# Substitutions in a nanobody against a winged helix regulator

The target is a winged helix family transcriptional regulator from Lysobacter.

Target sequence: MGDLTLRTMTCPDPPLLVFDDIAIDLNGRRLLRAGEEQPLDPRAFAVLCLLARSPGQVFSPEEILDEVWGHRRVPPGAVGQIVGVLRAALGDDVHQPRYLHAVRGYGYRFDRPDG

Starting nanobody, numbered sequentially along the chain: QVQLVESGGGLVQAGGSLRLSCAASGSIFRLLGMGWYRQAPGKQRELVAAIYIGGILDYADSVKGRFTISRGNAKNTVYLQMNSLSVEDTAVYYCAAVNGGPGYYVIDPNSFDYWGQGTQVTVSS

Predicted complex (target, then binder):
């Protein structure tokens, strides 16, 4: 457990999450949108994995750091920047989000796209 | 009501090749995956190969480099090309599918709800 990035390496075993035109290949560490792979670095993918596996659950920036980095020695706003990268990769809109929601004062949540 | 029809099984000499095919029909909203499982006598059914939405592939370690799953040009059809066959590949091979509707899906080996009748593959030494 002592590795600075080990938490990003332990994405659990359901191999595939599918919704709309999105496929998240958890074992292959790939995000596909309309069949096209969207490049994500390992930390961005780990944040996506954490949020998307627990739809409806709000994670504070601190909880995300603890789960994905395993520590909190990161530049301010690092989690928010990653969420922005994830929105672009998912085709999500920060002003009318479908998937990634900022919950003011609390953190971030992934919502199921079931209308 | 999804129906899966396998074909291409049979008897083949060790070192030989076979190509299995499977066609899905019926009330199909969106196939999230199709694949092949096999069951040898006295053994548990095991995944051989799967192709999921987006072209994502999964192979059992025992068949990597020898077997290839692919989609056919015909709608909702998959093939399993089996090369370098050995006696240990002898089994009933089942086509399987994951049908979905609108919404969010978690897909794993337990998500295959539809199964074909199976086709026998026998590899003789």
């Amino acid at each position: 457990m002592g590795d600075l990035t080990l938490r990003t390496m332990t994405c659990p075993d359901p191999p595939l999450l599918v919704f709309d035109d999105i496929a998240i290949d958890l074992n292959g560490r790939r995000l596909l949108r309309a069949g096209e792979e969207q490049p994500l670095d390992p930390r961005a993918f780990a944040v996506l994995c954490l949020l998307a596996r627990s739809p409806g659950q709000v994670f504070s920036p601190e909880e995300i750091l603890d789960e994905v980095w395993g520590h909190r020695r990161v530049p301010p706003g690092a989690v928010g920047q990653i969420v922005g990268v994830l929105r672009a990769a998912l085709g999500d809109d920060v002003h009318q989000p479908r998937y990634l929601h900022a919950v003011r004062g609390y953190g971030y949540r992934f919502d199921r796209p079931d209308g | 009501q999804v129906q899966l029809v396998e074909s291409g099984g049979g008897l083949v000499q060790a070192g030989g090749s076979l190509r299995l095919s499977c066609a899905a029909s019926g009330s199909i909203f969106r196939l999230l995956g199709m694949g092949w499982y096999r069951q040898a006598p006295g053994k548990q059914r095991e995944l051989v190969a799967a192709i999921y939405i987006g072209g994502i592939l999964d192979y059992a370690d025992s068949v990597k480099g020898r077997f290839t799953i692919s989609r056919g040009n015909a709608k909702n059809t998959v093939y399993l090309q089996m090369n370098s066959l050995s006696v240990e590949d002898t089994a009933v091979y089942y086509c399987a599918a994951v049908n979905g509707g609108p919404g969010y899906y978690v897909i794993d080996p337990n998500s295959f709800d539809y199964w074909g009748q199976g086709t026998q593959v026998t590899v003789s030494s």

Every judgement of binding comes from a predicted interface score, and the structures too are computed, not measured.

## V106L/I107W

Both substitutions enlarge side chains in the nanobody's CDR3. V106 rests on target P14 and L17, while I107 lies against target L16 and V18 and shares a backbone hydrogen bond with L16.

The predicted loss is large, and no reliable pose emerges. The added bulk may hold the backbones apart, though neither substitution is tested alone.

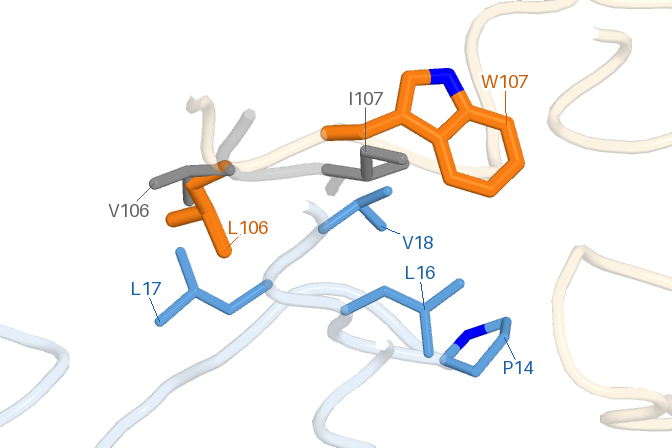
V106L/I107W beside target P14, L16, L17 and V18, with old side chains gray, new ones orange and target residues blue. These views use one predicted model apiece and draw its polar contacts as dashes; some don't hold up in repeat predictions, and the text doesn't count them.

## L32R/I107P

Nanobody L32, in CDR1, only grazes target V18. It becomes arginine, while the hydrogen-bonded I107 becomes proline.

This variant is predicted to bind far worse than the start and cannot be placed with confidence. Proline lacks an amide hydrogen and restricts the backbone, so it may disrupt pairing with target L16. Arginine may also fit poorly beside a nonpolar patch.

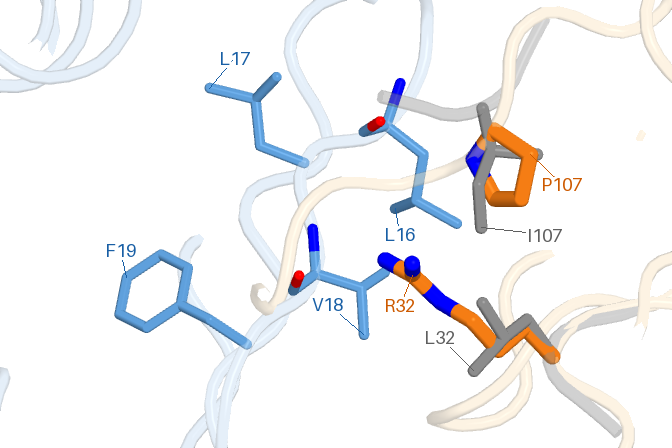
L32R/I107P laid onto the earlier pose, near target L16, L17, V18 and F19.

## R30L/Y104H

In CDR1, R30 hydrogen-bonds to the backbone of target D20. In CDR3, Y104 nestles among target L17, F19, F110, R112 and P113 and hydrogen-bonds to the backbone of A52.

The modelled interface deteriorates sharply, leaving the pose uncertain. Leucine cannot replace arginine's side-chain hydrogen bonds, and histidine probably fills the tyrosine's site less fully.

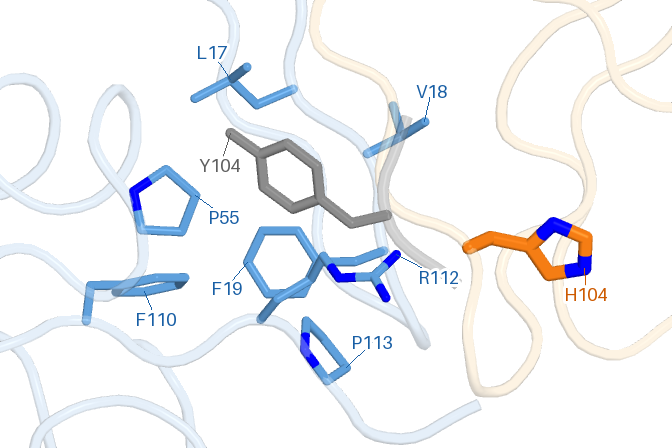
Y104H among target L17, F19, F110, R112 and P113.

## R30K/Y105A

Nanobody R30, the partner of target D20, becomes lysine. Y105 in CDR3, whose backbone pairs with that of target V18, becomes alanine.

By the score the variant is far inferior, with no dependable pose. Lysine keeps the charge but may miss arginine's hydrogen-bond geometry. Alanine can still pair through its backbone, so any cost there may involve the loop's shape.

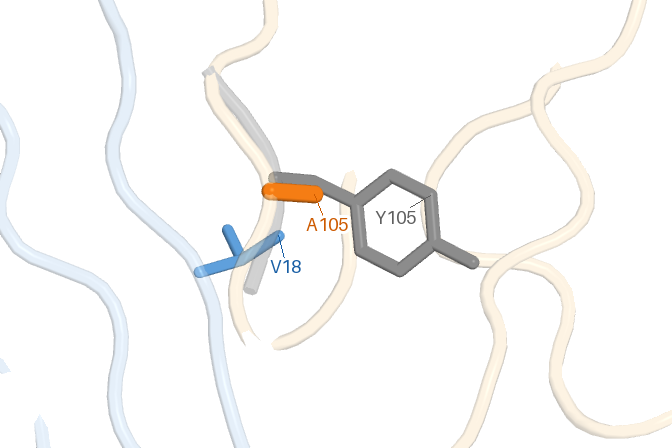
Y105A next to target V18.

## R30H/I53M

Histidine replaces nanobody R30 opposite target D20, and methionine replaces I53, a CDR2 residue resting on target V18.

A large predicted loss follows, and the binding geometry is unresolved. Histidine may be too short to reach D20, and flexible methionine may cover V18 less snugly than branched isoleucine.

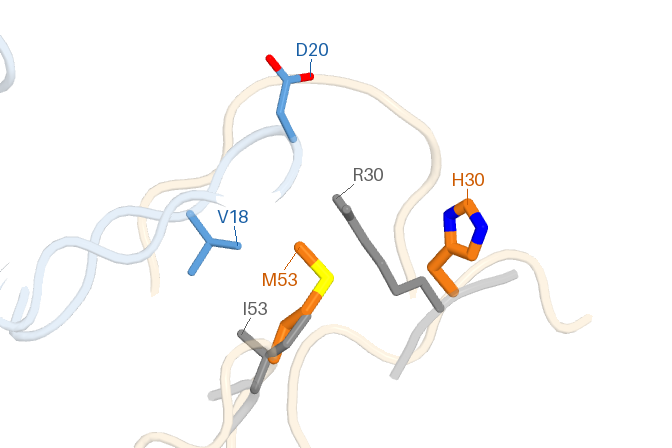
R30H/I53M with target V18 and D20.

## G54S/I107Y

G54 in CDR2 makes only glancing contact with target L32. It becomes serine, and nanobody I107, against target L16 and V18, becomes tyrosine.

Predicted binding is far worse, without a trustworthy pose, so the start remains the best design so far. An aromatic ring at 107 may crowd the paired backbones, although serine could also contribute.

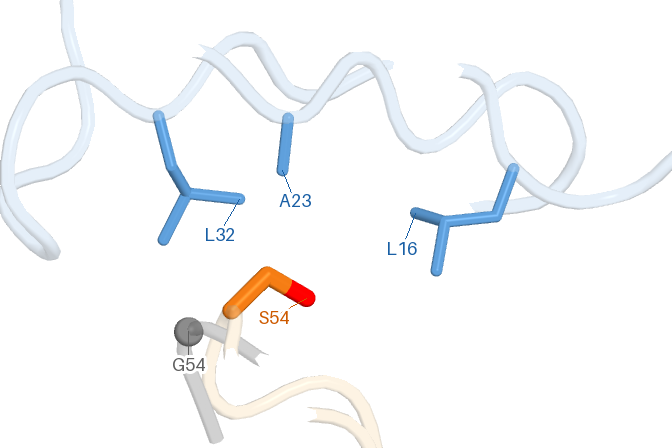
G54S laid onto the earlier pose, near target L16, A23 and L32.

## G54M/P109S

Nanobody G54, at the edge of target L32, now becomes methionine. P109 in CDR3, which has no consistent target contact, becomes serine.

The modelled interface improves, and both substitutions are carried forward. M54 reaches across target D21, I22, A23, L32 and G35, while S109 finds no steady partner. The long nonpolar side chain plausibly covers surface that glycine leaves bare, but removing proline may also help the loop.

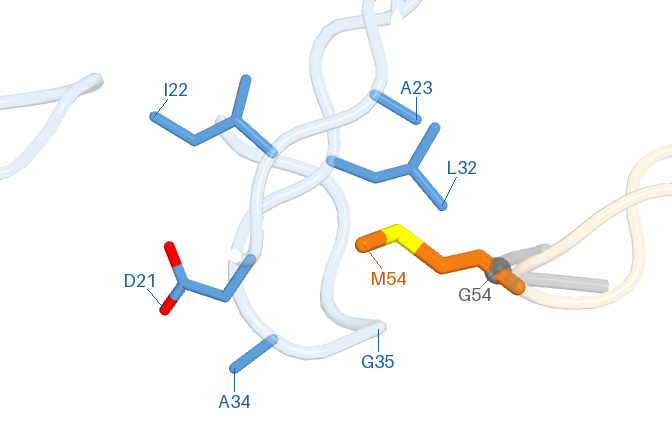
G54M against target D21, I22, A23, L32 and G35.

## M54Y/V106F

Aromatic rings replace two nanobody residues: M54, on the patch around target A23, and V106, against target L17.

The score is essentially unchanged, and neither substitution is kept. Y54 retains target A23, L32 and G35, trading D21 and I22 for A34, while F106 adds target R53. Elsewhere, nanobody Y104 gains target L17 and P102 loses target G115. Both positions appear to have room for a ring, with gains and losses perhaps cancelling.

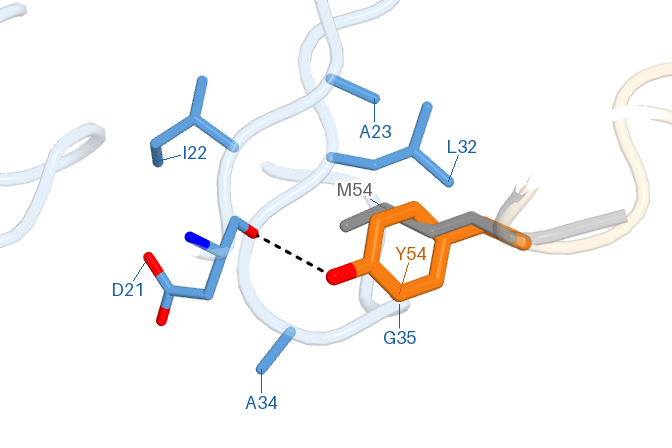
M54Y beside target D21, I22, A23, L32, A34 and G35.

## G103Y/I107L

G103 in CDR3 skims target V18, F19, D20 and G115. It becomes tyrosine, while nanobody I107, on target L16 and V18, becomes its isomer leucine.

The variant is far inferior by the score and lacks a credible pose. Glycine may be needed for a tight approach or an unusual backbone turn, though this pair alone cannot assign the cause.

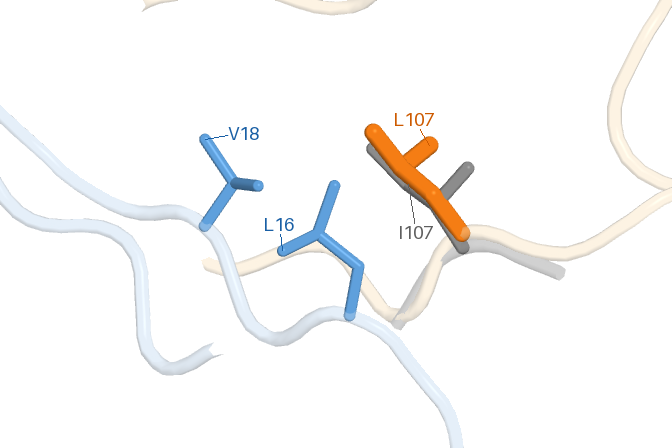
I107L beside target L16 and V18.

## I56F/G103R

I56 in CDR2, lying against target L16 and D25, becomes phenylalanine. Nanobody G103, close to target V18 through D20, becomes arginine.

The result is a large predicted loss with no well-defined complex. A side chain at 103 is again a suspect, but the ring at 56 may also be too bulky.

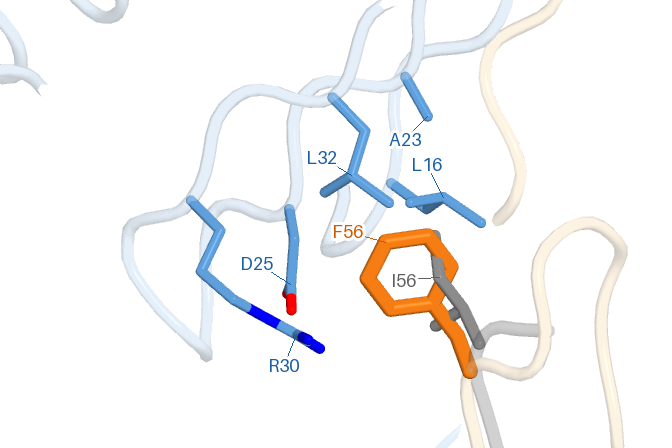
I56F among target L16, A23, D25, R30 and L32.

## M54G/I107L

Nanobody M54, spread over the patch around target A23, reverts to glycine. I107, paired with target L16, becomes leucine.

This variant is predicted to bind worse and is set aside. G54 merely brushes target L32, whereas L107 preserves the backbone hydrogen bond and the contacts with target L16 and V18. Lost methionine packing is therefore the likelier cause. Because the pose survives with leucine here, G103Y becomes the stronger suspect in G103Y/I107L.

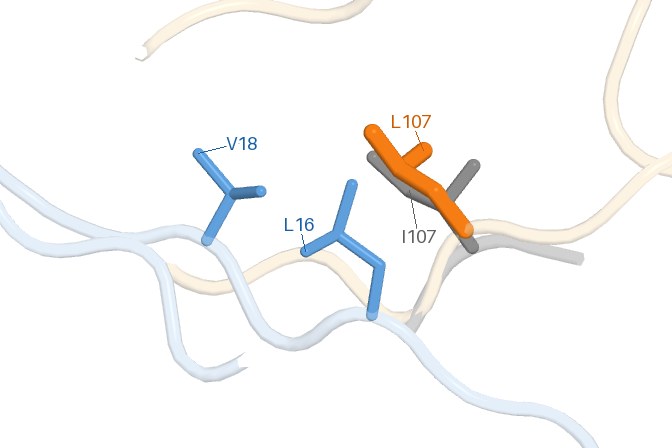
I107L against target L16 and V18.

## D58N/P102K

D58 in CDR2 has no regular target partner, and P102 in CDR3 leans on target G115. The substitutions remove a negative charge and add a positive one.

There is a predicted gain, making this the best design so far. N58 lightly touches target P12 and D13, and K102 just reaches target D114. Such faint contacts explain little, but with both residues near aspartates, better charge complementarity is a reasonable inference.

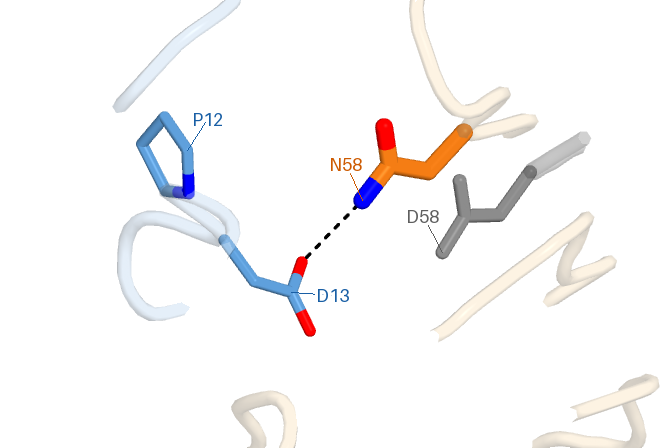
D58N near target P12 and D13.

## F29Y/D108K

F29 in CDR1, without steady target contact, gains a hydroxyl group. D108 in CDR3, in marginal contact with target D13, reverses its charge.

The variant is superior by the score, and both substitutions are retained. K108 lies against target D13 and P15, Y29 still has no steady partner, and nanobody I107 loses its packing with target V18. Turning repulsion from D13 into attraction could explain the gain, although D108K is not tested alone.

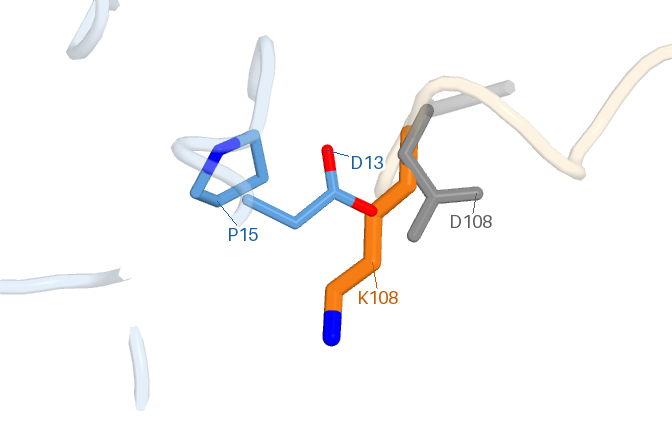
D108K with target D13 and P15.

## Y52R/G103I

Y52 in CDR2, resting on target L16, becomes arginine. Nanobody G103, skimming target V18, F19, D20 and D114, becomes isoleucine.

The modelled interface deteriorates severely, and no convincing pose remains. Arginine may be a poor partner for leucine, and a branched residue at 103 may distort or crowd the loop.

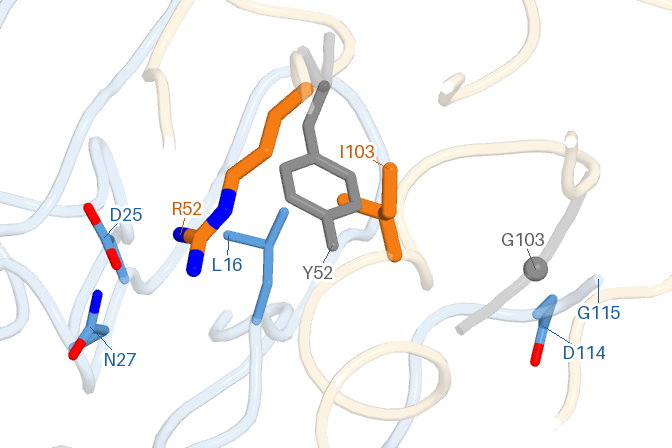
Y52R/G103I laid onto the earlier pose, with target L16, D25, N27, D114 and G115.

## L32E/Y105R

Charges enter at two nanobody positions near target V18: L32, which grazes it, and Y105, which pairs with its backbone.

The predicted loss is large. E32 and R105 nonetheless keep those same contacts, while nanobody K108 loses its packing with target D13. This small difference hardly accounts for the outcome. Burying charge beside V18, or weakening the support of CDR3, may be responsible.

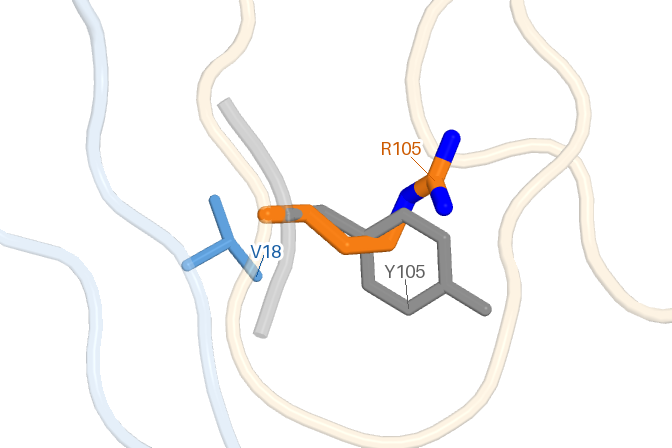
Y105R beside target V18.

## G103V/Y104Q

Nanobody G103, close to target V18 and F19, becomes valine. Glutamine replaces Y104, which now sits among target F19, P55, F110, R112 and P113 and still hydrogen-bonds to A52.

The variant is predicted to bind far worse, and its placement is unreliable. Glutamine offers hydrogen bonds but no aromatic face for this largely nonpolar site, and valine may strain the neighbouring backbone.

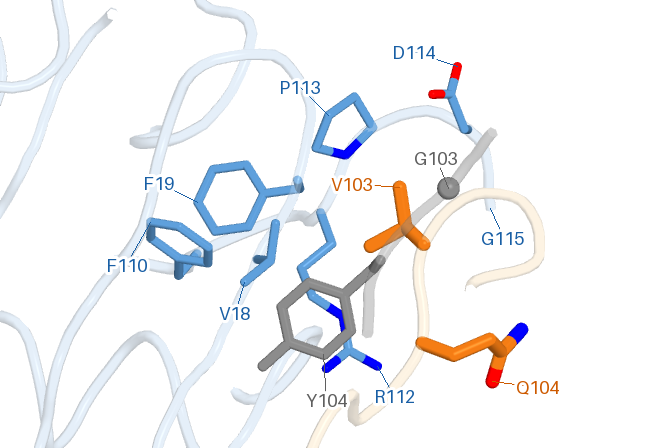
G103V/Y104Q among target V18, F19, F110, R112 and P113.

## The final design and what the target wants

The best design overall is the F29Y/D108K variant, which also carries G54M/P109S and D58N/P102K. It is predicted to bind far better than the start, with moderate confidence in the modelled interface.

Final sequence: QVQLVESGGGLVQAGGSLRLSCAASGSIYRLLGMGWYRQAPGKQRELVAAIYIMGILNYADSVKGRFTISRGNAKNTVYLQMNSLSVEDTAVYYCAAVNGGKGYYVIKSNSFDYWGQGTQVTVSS

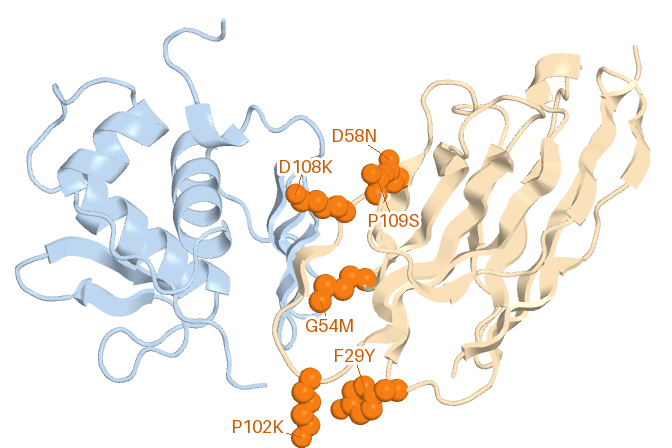
The final complex, with the target pale blue, the nanobody pale orange and side chains that differ from the start as orange spheres.

The predictions favor a CDR3 that runs along the target's strand, with the backbones of nanobody Y105 and I107 bonded to target V18 and L16. Tyrosine at 104 fills the site around target F19 and F110. Position 106 suits a nonpolar residue and appears to tolerate phenylalanine, while 107 seems best kept aliphatic.

In CDR2, the models favor hydrophobic cover from Y52, I53 and I56 over target L16, V18 and L32, and a substantial side chain such as methionine at 54. At the rim, they lean toward neutral or positive residues at 58, 102 and 108, facing target D13 and D114. Nanobody S109 also hydrogen-bonds to D13 in the final model.

The predictions argue against replacing nanobody R30, G103, Y104 or Y105, putting a charge at its position 32, or placing proline or an aromatic ring at 107. Because every variant changes two residues, each of these preferences remains an inference from paired substitutions.